Replacing side chains in a minibinder against an Amycolatopsis protein

The target is a DUF3558 domain-containing protein from Amycolatopsis.

Target sequence: MDIPIDLARFKQAPCSGLTDAQAQELVGPTVESKARPNGDAGPGCGWSPPAAARPLVYVVFGGQTNRGLTAVYEAKGKAYKFVEPLASVDDYPLVAFGAEDERATKGHCLVAVGTSNSEVISIGLEQSEANIGKKDPCDTAREVAIRVLATVRGAN

Starting binder: MEERVRRAIEAARVQAENYGLSLEELDRRIARAVERYERNPSREGLREIARELAKSNFMLGIVFLSALGMDFRELR

All structures and outcomes here come from computer prediction and have not been tested in the laboratory.

The first step takes the starting binder as the parent, meaning the best design so far. What does L75K, in the binder's C-terminal loop, do?

Prediction: It underperforms the parent in silico. Leucine only grazes target R36 and Y58, and lysine finds no steady partner. Binder D71 and F72 lose packing against target E126 and G124, suggesting that the leucine helps position its neighbours.

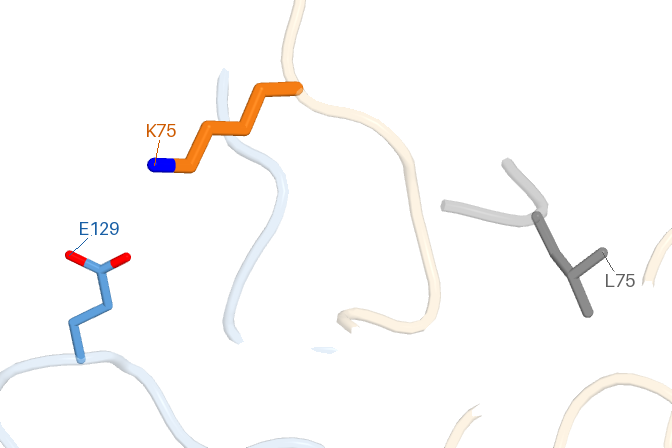
L75K near target E129, with the old binder laid onto the new pose, the old side chain gray, the new one orange and target residues blue. The close-ups each come from a single predicted structure, whose polar contacts are dashed; the text counts only contacts that most of the models share.

What comes of A54V/V63M, in binder helices 3 and 4?

Prediction: The variant underperforms by a wide margin, with no reliable bound pose. A54 has no lasting target contact, and V63 just brushes target F97 and L110. Either larger side chain might cause crowding, but their effects cannot be separated.

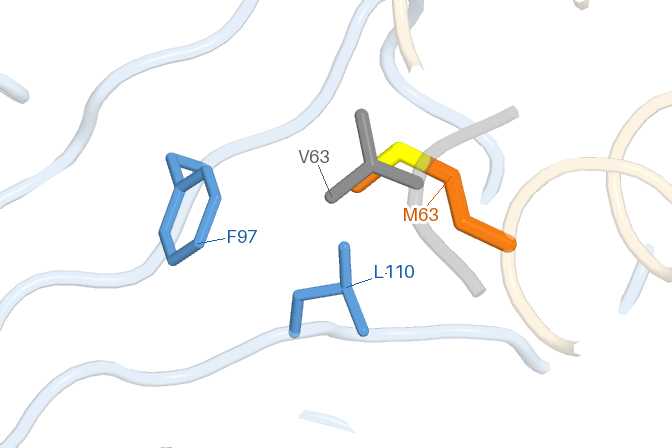
V63M with target F97 and L110.

How does N18F/A67W fare, placing aromatic rings in helices 1 and 4?

Prediction: It heavily underperforms in silico. F18 packs against target Q64, A71 and A75 but lacks asparagine's backbone hydrogen bond to T65. W67 reaches target A79 and A99, while binder Q15 loses target F97. New contacts alone evidently do not make a better design.

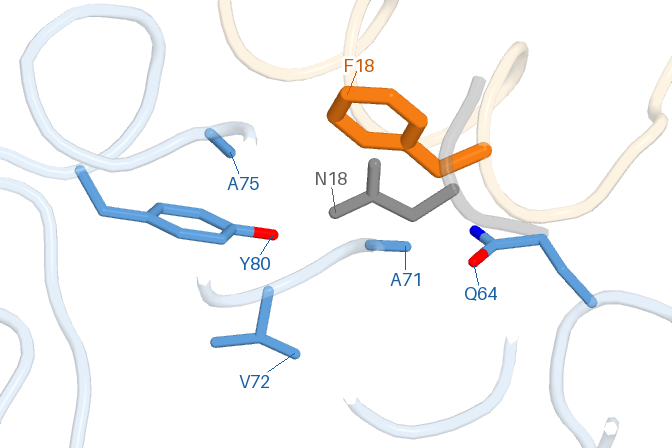
N18F with target Q64, A71, A75 and Y80.

What happens with F58Q/D71Y, in helix 4 and the loop after it?

Prediction: The pair falls far below the parent and cannot be placed confidently on the target. It removes both a ring lying against target R36, Y58 and V60 and a salt bridge to target R54. Either loss could matter.

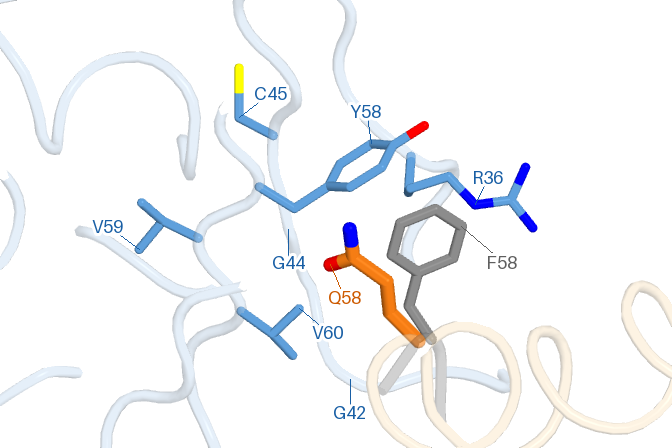
F58Q near target R36, Y58 and V60, with the variant laid onto the parent's pose.

What about N18M in helix 1?

Prediction: This replacement outperforms the parent in silico. Methionine keeps the backbone hydrogen bond to target T65 and the packing on A71, and also reaches A112 and V120. A flexible, nonpolar chain probably suits this hydrophobic patch better than a short amide. The N18M design becomes the parent.

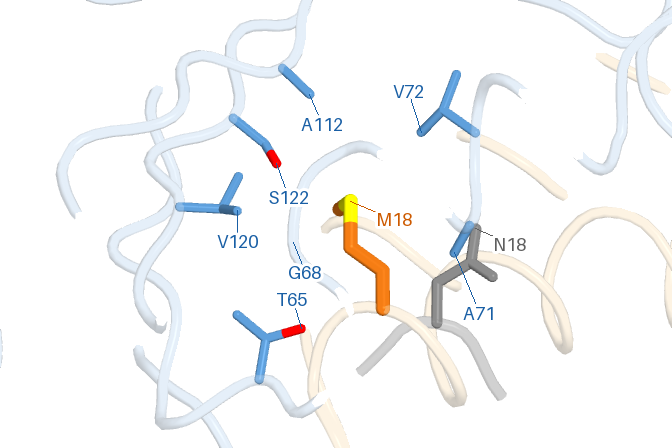
N18M with target T65, A71, A112 and V120.

How does the new parent respond to M59F in helix 4?

Prediction: Performance is about unchanged. Phenylalanine retains methionine's contacts with target V60 and S122 and adds F97, L110 and I123, while binder L21 loses target A41. The site seems to accept either hydrophobic side chain.

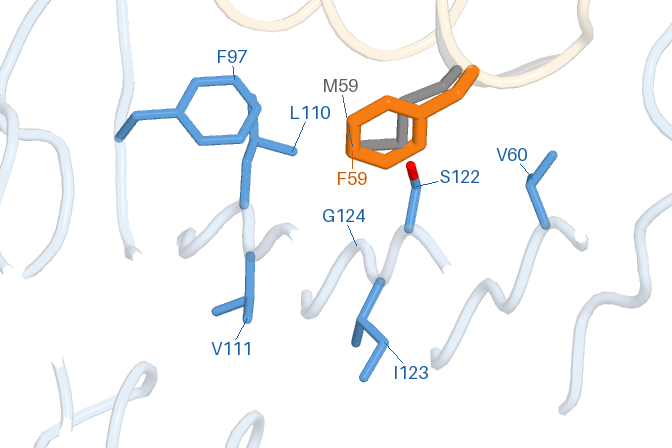
M59F with target V60, F97, L110, S122 and I123.

What does S66F do, farther along helix 4?

Prediction: It roughly matches the parent in silico. Serine's hydrogen bond to target E102 gives way to packing against H108, L110 and E126. Binder F72 loses H108 and L110, so the new ring may largely be taking over a surface that was already covered.

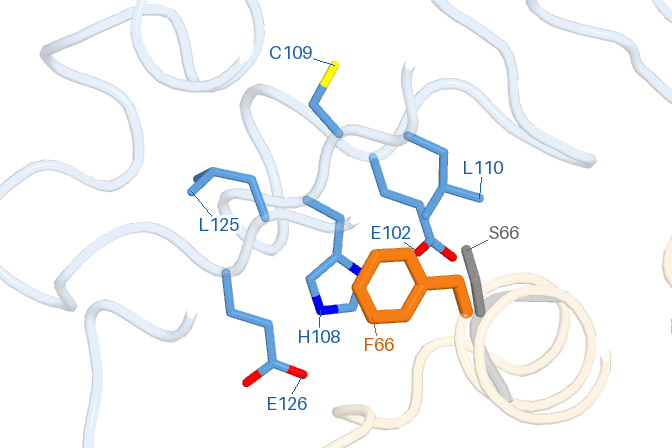
S66F with target E102, H108, L110 and E126.

And S66T, at the same position?

Prediction: The variant stays about level with the parent. Threonine rests against target H108 without bonding to E102, which suggests that serine's hydrogen bond is dispensable.

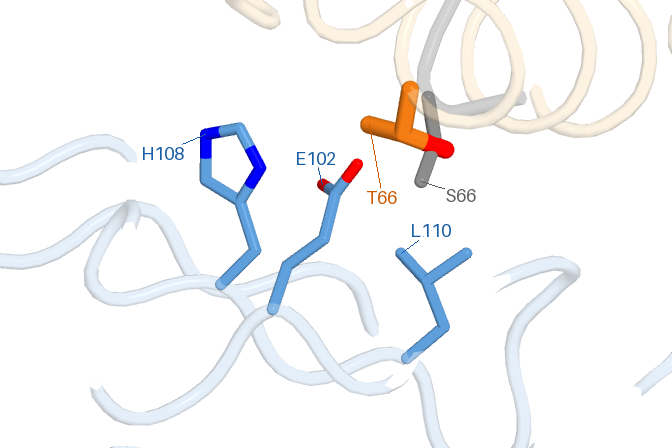
S66T with target E102, H108 and L110.

What follows from G20V, in the loop after helix 1?

Prediction: Little changes in silico. Glycine skims target Q64 and T65, whereas valine packs against T65 and N66. Binder L21 loses target A41, perhaps offsetting the new contact.

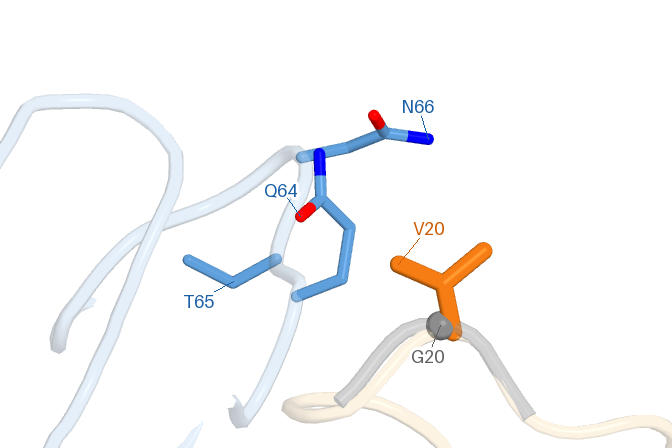
G20V with target Q64, T65 and N66.

How does V63I in helix 4 compare?

Prediction: It performs much like the parent. Both branched, nonpolar side chains lie against target F97, so the extra carbon appears to fit without adding much.

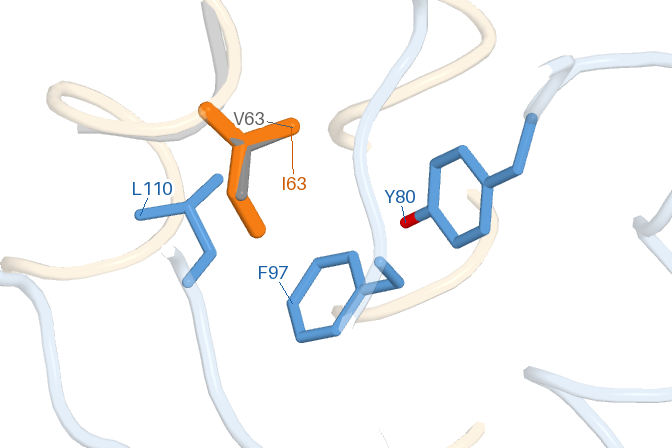
V63I with target Y80, F97 and L110.

What is the effect of A11F/S66H, in helices 1 and 4?

Prediction: The variant underperforms sharply in silico. Alanine packs against target Y80 and forms a backbone hydrogen bond with it, while phenylalanine touches A79 instead. Binder M18 also loses its bond to target T65. H66 meets target H108 and L110, much as the tolerated F66 does, so suspicion falls on the bulk at position 11, though A11F is not tested alone.

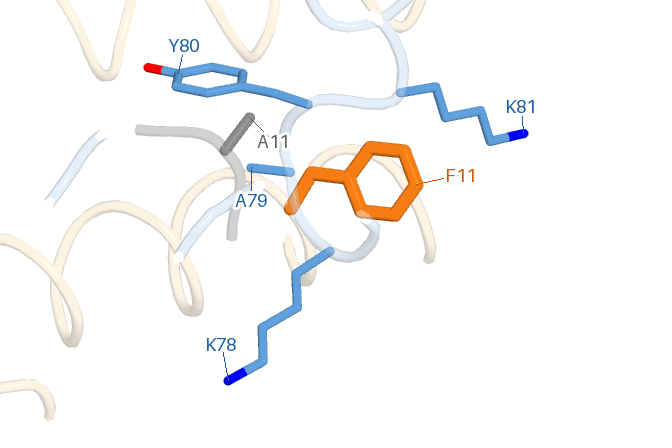
A11F with target K78, A79, Y80 and K81.

What does reversing a charge in helix 2 with E25R do?

Prediction: It makes no clear difference. Glutamate sits near the like-charged target D40. Arginine removes that possible repulsion but scarcely reaches D40, so this position probably contributes little.

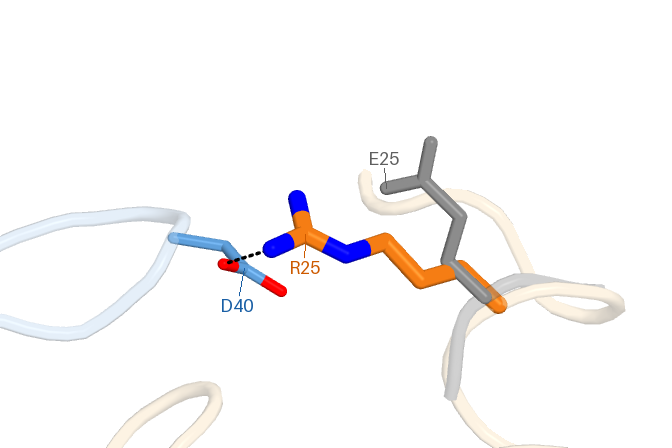
E25R with target D40.

How does Y19S/N57M fare, at the end of helix 1 and in the loop before helix 4?

Prediction: It greatly underperforms the parent. Tyrosine packs against target A41 and G62 and hydrogen-bonds to S122, whereas serine makes only a backbone-to-backbone bond with G63. M57 settles against target A41 and V60, which asparagine merely skirts. Lost bulk at position 19 is a plausible cause, but N57M may share responsibility.

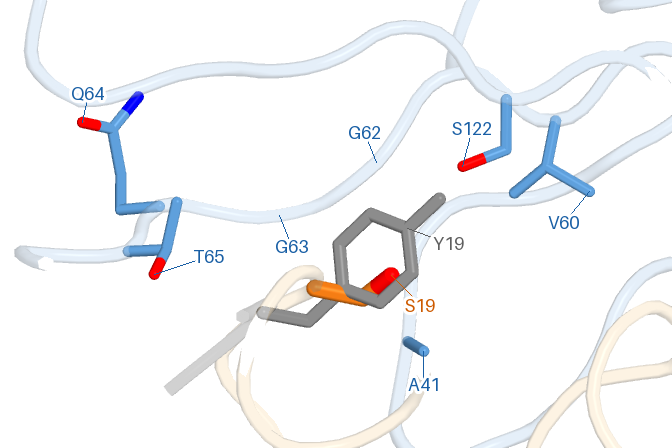
Y19S with target A41, G62, G63 and S122.

What happens with Y19L/S66F, in helices 1 and 4?

Prediction: The pair outperforms the parent in silico. Leucine gives up tyrosine's bond to target S122, makes the same backbone bond with G63 as serine, and also packs against V60. F66 again covers target H108, L110 and E126. Elsewhere, binder R7 gains target A79, K81 and A99, while binder Q15 and M18 each lose a hydrogen bond.

Because S66F alone is neutral on the same parent, the gain likely comes from leucine's nonpolar fit, by itself or together with F66. Both replacements are carried into the new parent.

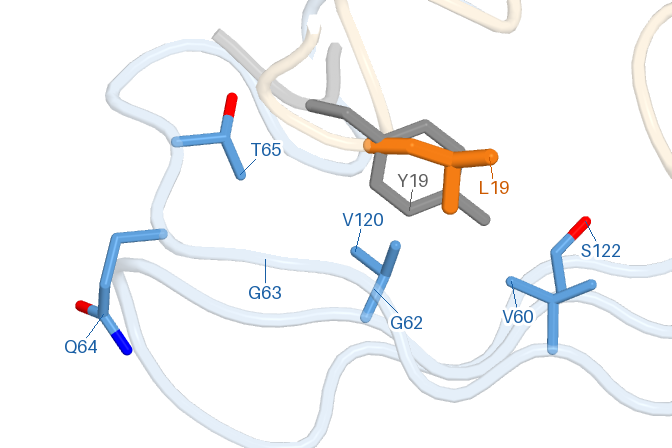
Y19L with target V60, G62, G63 and S122.

What results from V14K/I62Q, in helices 1 and 4?

Prediction: The design underperforms severely, and no convincing complex emerges. V14 nestles against target A71, A75 and Y80, and I62 against target Y58. Charged or polar groups probably suit these nonpolar contacts poorly, although neither replacement is isolated.

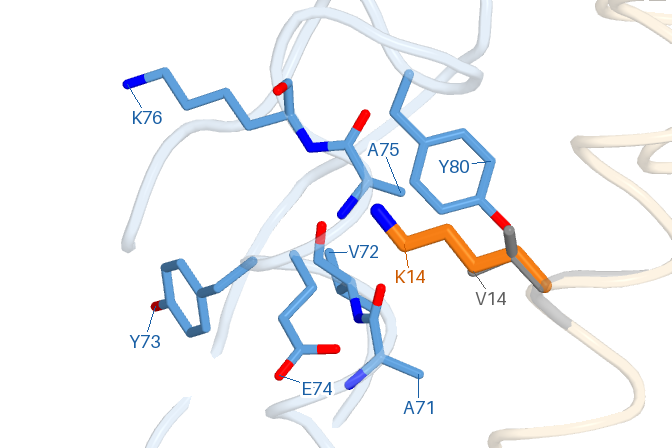
V14K near target A71, A75 and Y80, with the variant laid onto the parent's pose.

How about E10K/F58V, in the same two helices?

Prediction: It is roughly on a par with the parent. K10 draws back from target A79, which glutamate packs against. V58 loses target R36 but keeps target Y58, which binder F72 now also touches. A ring at binder position 58 thus seems unnecessary in this setting.

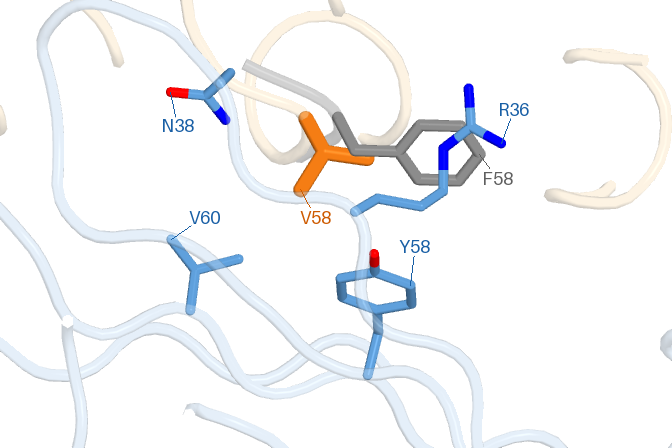
F58V with target R36, N38, Y58 and V60.

What does M59E/I62A do, with both replacements in helix 4?

Prediction: It underperforms by far in silico, leaving the bound pose uncertain. M59 spans target Y58, V60, S122, I123 and G124, and I62 also packs against Y58. Putting a charge on this largely nonpolar surface while shortening the neighbouring side chain plausibly undermines the packing, but the shares are unknown.

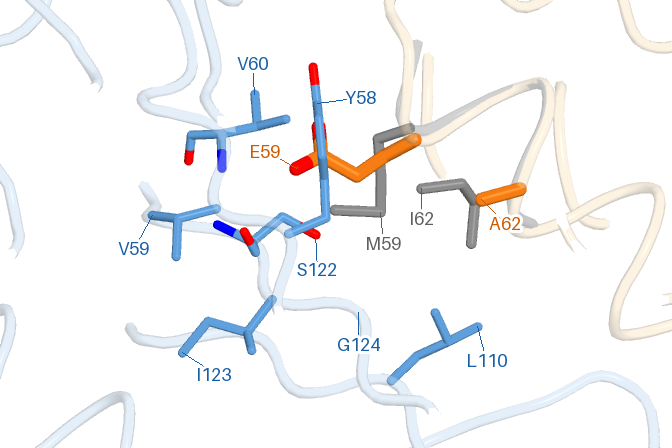
M59E/I62A near target Y58, V60, L110 and S122, with the variant laid onto the parent's pose.

The best design overall carries N18M/Y19L/S66F. It far outperforms the starting binder in silico, and its interface is predicted with confidence.

Final binder: MEERVRRAIEAARVQAEMLGLSLEELDRRIARAVERYERNPSREGLREIARELAKSNFMLGIVFLFALGMDFRELR

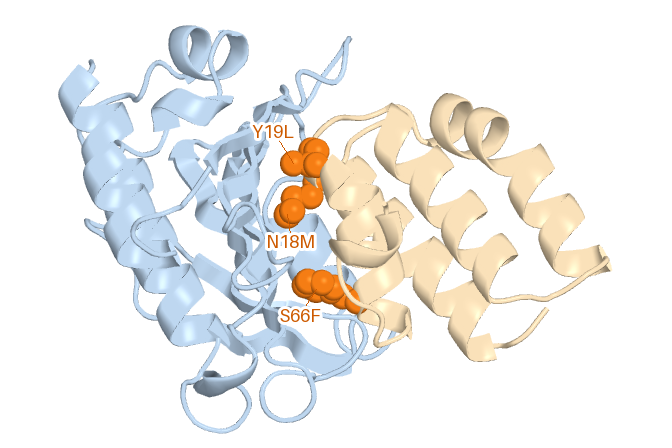
The whole final complex, with the target pale blue, the binder pale orange and the side chains that differ from the start as orange spheres.

For this target, the predictions favor nonpolar packing from binder helices 1 and 4. In helix 1, that means flexible methionine at 18, reaching target A112 and V120, and leucine at 19 against target V60, a replacement tested only alongside F66. Small A11 and nonpolar V14 sit against target Y80.

In helix 4, the predictions favor hydrophobic side chains at 58, 59, 62 and 63, over the target strands bearing Y58, V60, F97 and L110. Valine can stand in at 58, phenylalanine at 59 and isoleucine at 63, while 66 accepts serine, threonine or phenylalanine. In the C-terminal loop, the best design keeps L75, D71's salt bridge to target R54 and F72's backbone bond to target E126.

The clearest thing to avoid is lysine at 75. Paired replacements also warn, less decisively, against rings at 11, 18 or 67, serine at 19, polar or charged side chains at 14, 58, 59 or 62, and shrinking I62.